The target is a dual specificity protein phosphatase family protein from the Terrabacteria group.

Target sequence: MLVQYPIPDSYWVVPGKLLAGEYPGAPTEAGARDKLAALFDAGVTCFFDLTEAGEYNLRPYWPTAQALAQARGHSVEHHRLPIRDLSTPSVESMRFILDQVDSALTNGACVYLHCFGGVGRTGTVVGCYLVRHGMTPEAALAEIATRRQGTPDGSKRSPETEPQRAFVRRWQSGQ

Starting minibinder sequence: MDDYDDDDDDPRFYLVSLPKGSDDDDDVEYITPAPLTYAQAKRLRREIRRIFGDALDYRIRRDE

Backbone model:
Amino acid sequence: MLVQYPIPDSYWVVPGKLLAGEYPGAPTEAGARDKLAALFDAGVTCFFDLTEAGEYNLRPYWPTAQALAQARGHSVEHHRLPIRDLSTPSVESMRFILDQVDSALTNGACVYLHCFGGVGRTGTVVGCYLVRHGMTPEAALAEIATRRQGTPDGSKRSPETEPQRAFVRRWQSGQ
Amino acid sequence: MDDYDDDDDDPRFYLVSLPKGSDDDDDVEYITPAPLTYAQAKRLRREIRRIFGDALDYRIRRDE
């Protein structure tokens, strides 16, 4: 059975294939391992990380994820596709991000797409993904809100900033 | 409590951390490498507390 919210601030964009949410770290190594185990149990094999390298001195989760995957006999990938916090990417960067997501899913990966809070940058990419795949921009924004209703921060707008929301509104089907 | 105005959109604030109960300036670690507006710093502090909890004291410090 598919777990609806594998970690507290996460939600399925494509059930069993594309999961979006918060940074999968925690205050302790044990807490990070528990979050990552829940993501692996949900089927995640590939992390698309929208944070910048060294962002806010965040403790990296990737060494923990690698160790856990190795202990389980699984392979796992990490791809950093950075967007500055509170900002939008270029159109070309967003196209690249969406192409990478589509390619990973076509190749059978289960992708976890995240930034730090899972709201702004993640919501911008998810919004553009949904529009690329046929939703109107307003339907995509509404769908994100609906899918996030069960999350701790589900009452916050996603994407977070007006420029981010406008970026989704300008995205076009197939783009 | 913070003494700064939410409407201050001059990016001259940093988020810092200290061990709980520390008043020692030598324990201060800057979380942000570049200044933020006060609203941005408050937002970041809330998000860090949500994801990483309150194991450290997170404070907003104004650049001189």

All structures here are predicted, and every binding outcome is computed from their interfaces rather than measured.

## E29L, Q40L and I51A

What happens when the starting binder, the first template, takes E29L, Q40L and I51A together? Its loop residue E29 has no steady partner, while in its first helix Q40 touches target L86 and I51 rests on target E22 and F116.

Predicted affinity falls, and the mutant cannot be placed reliably on the target. Lost packing at position 51 may contribute, but the three effects cannot be separated.

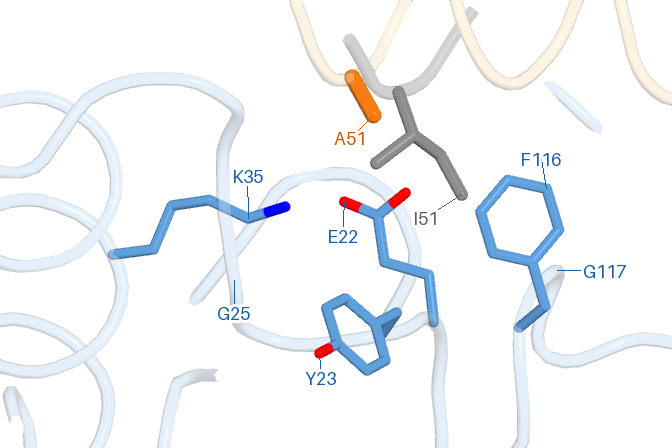
Binder I51A near target E22 and F116, with the old side chain gray, the new one orange and target residues blue. Each close-up shows one of several predicted models, with close polar atoms joined by dashes; the text counts only contacts that most of the models share.

## R50L

How does R50L affect a helix residue that forms salt bridges with target D9, E22 and D153 and a hydrogen bond to the backbone of target G117?

It lowers predicted affinity and leaves the binding mode uncertain. Leucine offers neither charge nor side-chain hydrogen bonds, which this acidic patch probably needs.

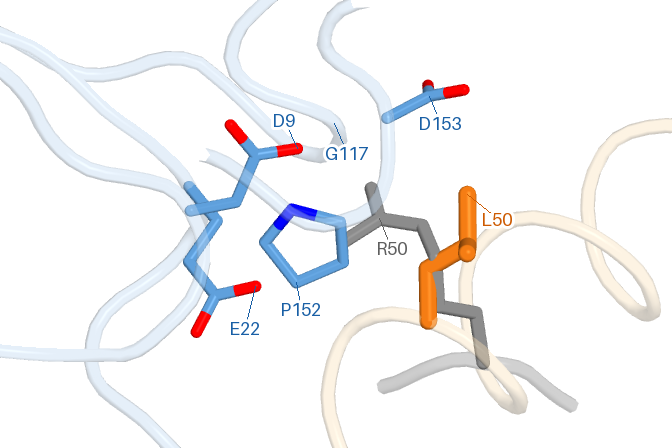
Binder R50L beside target D9, E22, G117 and D153.

## Y30I, L44W and I51Q

What comes of combining Y30I, L44W and I51Q? In the template, the Y30 backbone hydrogen-bonds to target N57, L44 lies against target Y56 and F116, and I51 meets target E22 and F116.

The result is a fall in predicted affinity, with no dependable model of the complex. Bulky tryptophan or polar glutamine could disturb packing around target F116, though neither is tested alone.

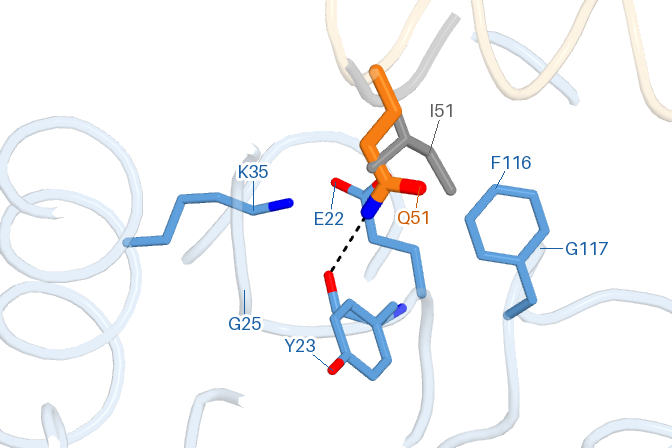
Binder I51Q with target E22, K35 and F116.

## E47L

What does E47L do in the binder helix, where the glutamate touches target F116 and sits near target D85 and E160?

Predicted affinity rises sharply, and this mutant becomes the template. L47 nestles against target F116 and G117. Binder I51 gains target G25, and binder F52 trades target P27 for R59. Leucine probably relieves repulsion between negative charges while fitting well beside the aromatic ring.

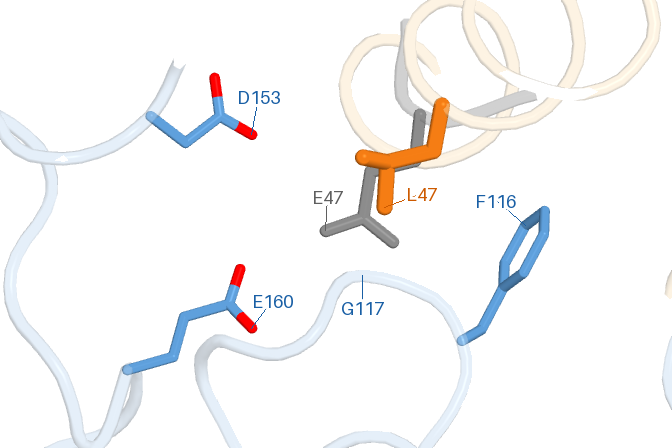
Binder E47L among target F116, G117 and E160.

## I51V

Does shortening binder I51 with I51V matter, given its contacts with target E22, G25 and F116?

It does: predicted affinity falls. V51 keeps E22 and F116 and adds a backbone hydrogen bond to target K35, but loses G25. Among other shifts, binder L44 leaves target F116, and binder F52 exchanges target G25 and R59 for P27. In this template, the lost packing may outweigh the gains.

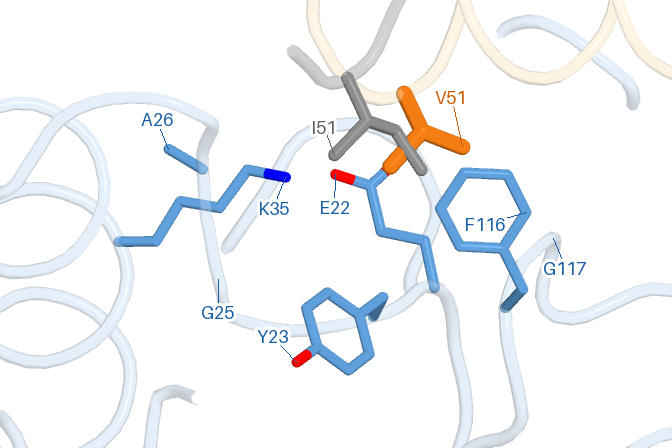
Binder I51V alongside target E22, G25, K35 and F116.

## R46I

Binder R46, on the helix, forms a salt bridge with target D153 but lies near the positive target K156, so what follows from R46I?

A steep fall in predicted affinity follows, and no clear binding arrangement emerges. The salt bridge seems to be worth more than any relief from repulsion.

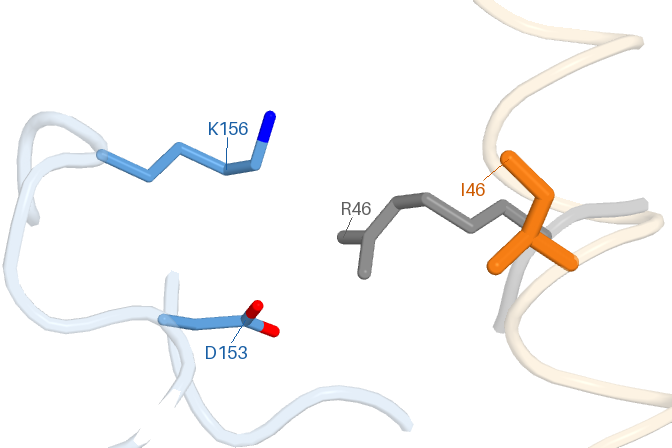
Binder R46I next to target D153 and K156.

## R43K

Can R43K preserve the role of binder R43, which forms salt bridges with target D85 and E160 and leans on target L86?

No, predicted affinity falls a long way. Lysine keeps the bridge to E160 but loses D85 and L86, and binder F52 slips off target A26. Charge alone appears insufficient: arginine's longer reach and broad tip probably let it span both acids.

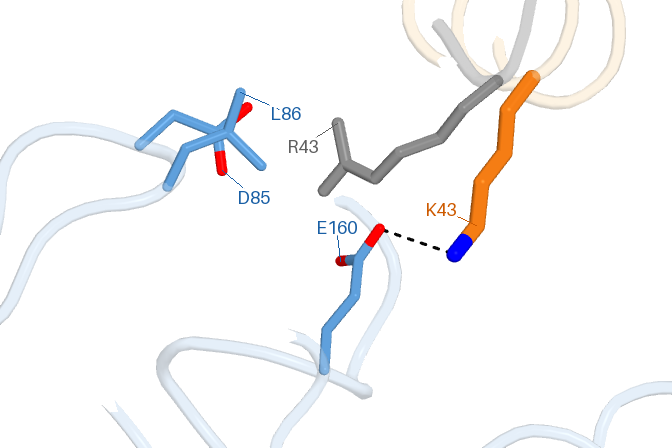
Binder R43K with target D85, L86 and E160.

## R50P

What is the effect of R50P on the helix position that bridges to target D9, E22 and D153?

Predicted affinity falls heavily, and the mutant finds no convincing place on the target. Proline removes the positive charge and, lacking a backbone amide hydrogen, may also distort the helix.

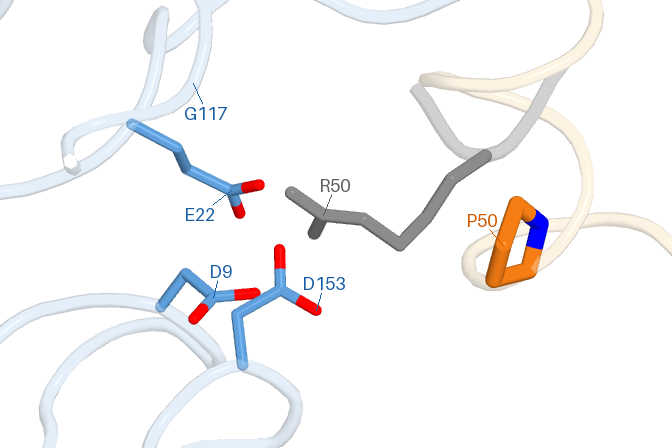
Binder R50P near target D9, E22 and D153.

## L47M

With binder L47 lying against target F116 and G117, how does L47M compare?

This mutant shows a large fall in predicted affinity. Methionine touches only F116, while binder I51 loses target G25 and binder F52 loses target R59. Because methionine is also uncharged, leucine's advantage likely involves its branched shape as well as its neutrality.

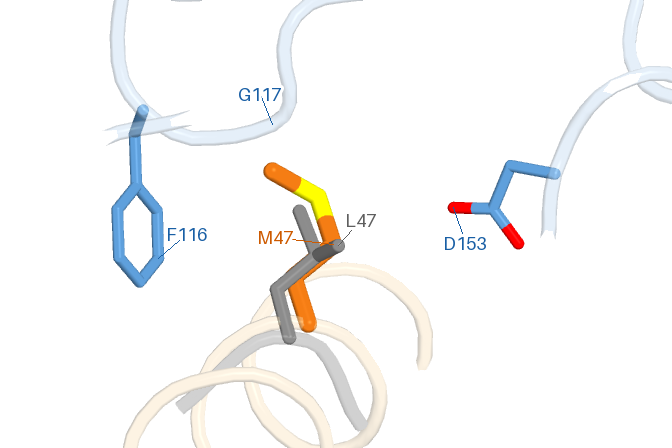
Binder L47M beside target F116 and G117.

## I31Q, L44K and F52H

What if I31Q, L44K and F52H make three hydrophobic binder positions polar? I31 touches target Y56, L44 touches target Y56 and F116, and F52 sits among target Y23, G25, A26, L58, R59 and F116.

Predicted affinity falls, and the binder shifts. Q31 hydrogen-bonds to target Y56 and N57, K44 pairs with target D85, and H52 bonds to the target N57 backbone while packing only against L58 and R59. Binder R43 loses target D85 and L86. The new polar contacts apparently do not repay these losses, although no single mutation can be blamed.

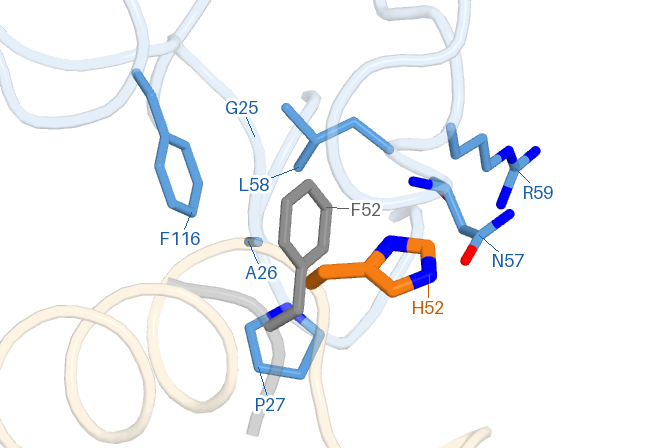
Binder F52H among target N57, L58, R59 and F116.

## R46H

How does R46H fare in place of the binder arginine that pairs with target D153 near target K156?

The mutation brings predicted affinity down. Histidine hydrogen-bonds to D153, while binder I51 loses target G25 and binder F52 gains target P27. A mostly neutral ring is probably a weak substitute for a salt bridge, consistent with R46I.

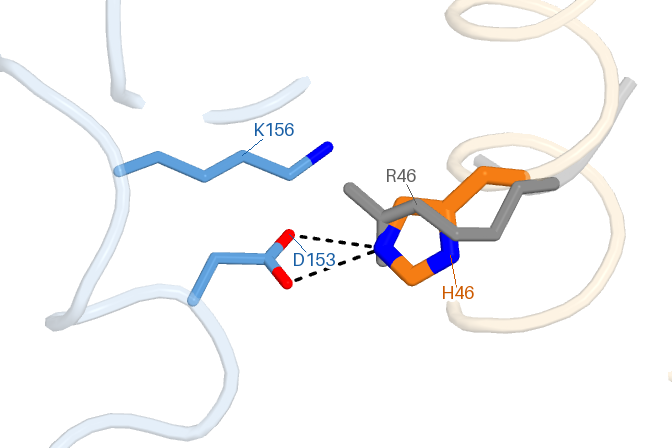
Binder R46H with target D153 and K156.

## I48F

What happens when I48F enlarges a binder helix residue whose only partner is target F116?

Predicted affinity rises, and I48F joins E47L in the template. F48 reaches target Y56 and L58 as well as F116. Binder R46, R50 and F52 gain packing with target K156, P152 and P27 respectively, while contacts with target G25 disappear and binder Q40 leaves target L86. The larger ring likely covers this hydrophobic patch more fully.

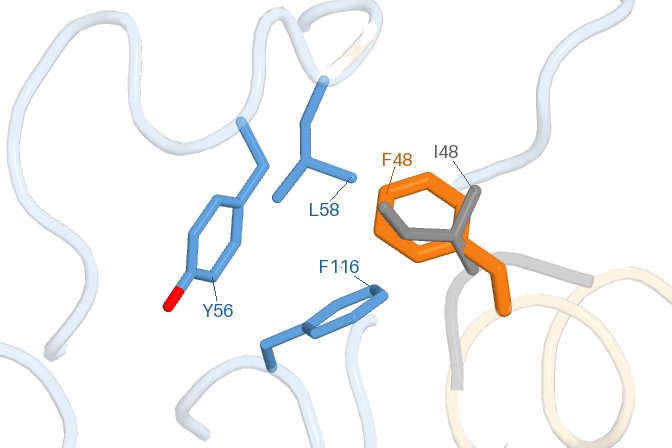
Binder I48F alongside target Y56, L58 and F116.

## A34E, I51V and A55E

What do A34E, I51V and A55E do together? Both alanines lie in binder loops without steady target contacts, and I51 touches target E22 and F116.

They raise predicted affinity, so all three enter the template. V51 keeps its partners and adds the backbone hydrogen bond to target K35. E34 makes no lasting contact, and E55 only grazes target P27 and T28. Binder R50 now packs against target G117, and binder L56 against target P27. Since I51V alone lowers predicted affinity in an earlier template, the gain may depend on the glutamates or on binder F48; the contacts do not settle this.

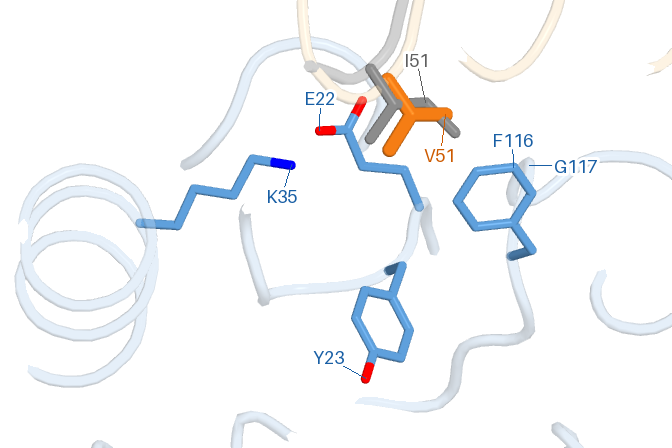
Binder I51V near target E22, K35 and F116.

## F52I

Does F52I suit the pocket that target Y23, A26, P27, L58 and F116 form around binder F52?

Less well, as predicted affinity falls. Isoleucine loses Y23 and A26, although binder V51 picks up Y23. The packing of binder R50 with target G117 and binder L56 with target P27 also goes. The pocket seems to favor a large nonpolar ring.

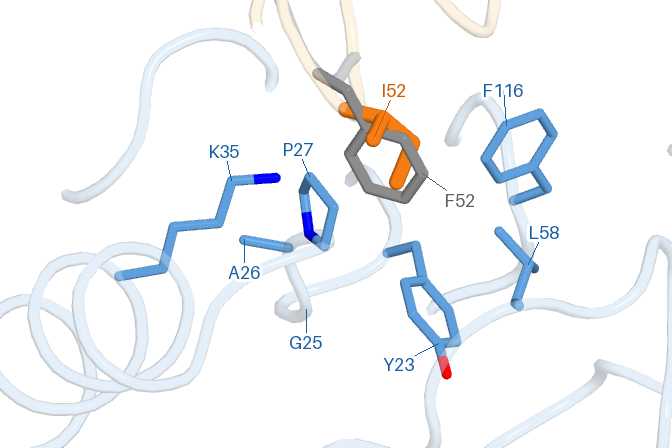
Binder F52I among target Y23, A26, P27, L58 and F116.

## R46Y, R50Y and F52T

How does the template respond to R46Y, R50Y and F52T? Its R46 pairs with target D153, its R50 with target D9, E22 and D153, and its F52 occupies the pocket beside target Y23 and L58.

Predicted affinity falls steeply, leaving no trustworthy picture of the complex. Losing both charges and the phenyl ring plausibly explains this, in line with the single mutations at these positions, but their shares are unknown.

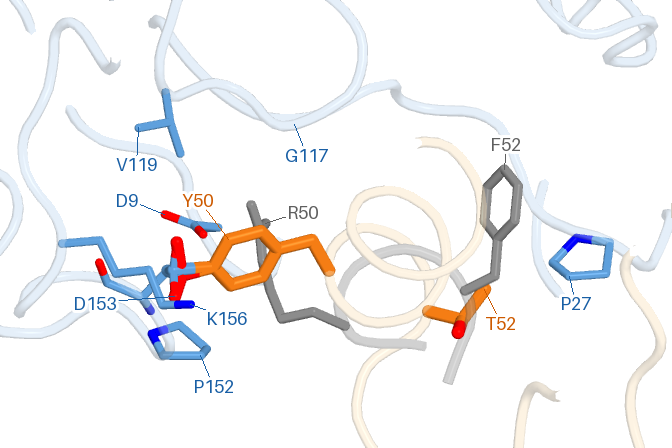
Binder R50Y and F52T with target D9, P27, G117 and D153.

## F48V

What does F48V change, given that binder F48 spans target Y56, L58 and F116?

It causes a large fall in predicted affinity. Valine reaches only F116, and binder L56 loses target P27. As with the original isoleucine, the side chain is probably too short to cover the patch.

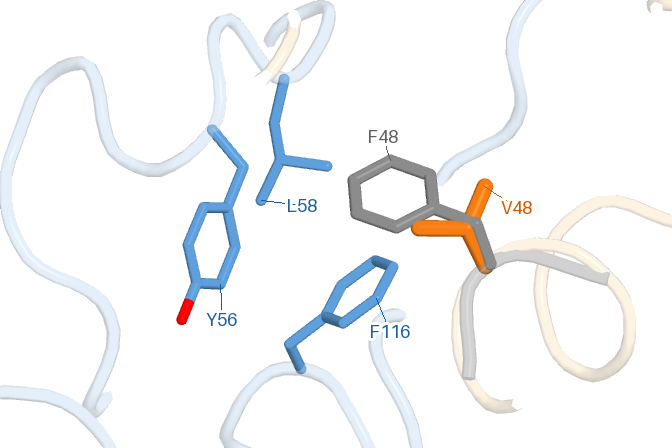
Binder F48V beside target Y56, L58 and F116.

## What the target wants

The best design overall carries A34E, E47L, I48F, I51V and A55E, and its predicted affinity is far above that of the starting binder.

Final sequence: MDDYDDDDDDPRFYLVSLPKGSDDDDDVEYITPEPLTYAQAKRLRRLFRRVFGDELDYRIRRDE

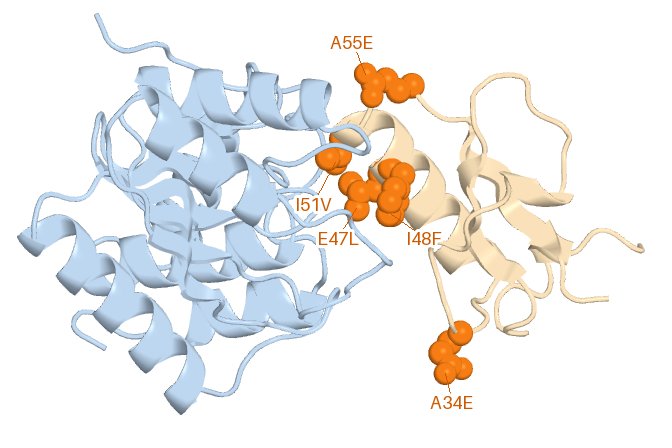
The whole final complex, with the target pale blue, the binder pale orange and side chains that differ from the start as orange spheres.

The predictions favor a binder helix that combines arginines with a hydrophobic cluster around target F116. Binder R43 pairs with target D85 and E160, binder R46 with target D153, and binder R50 with target D9, E22 and D153. Every replacement tried for these arginines lowers predicted affinity, even lysine at 43.

In the binder's hydrophobic cluster, they favor leucine at 47 against target F116, phenylalanine at 48 reaching target Y56 and L58, and phenylalanine at 52 beside target Y23, A26 and P27. Binder I31, T32 and L44 add packing against target Y56. Valine at 51 is favored only in the company of binder E34, F48 and E55.

The predictions argue against an acid or methionine at binder position 47, smaller side chains at 48 or 52, and combinations that trade hydrophobic packing for polar contacts.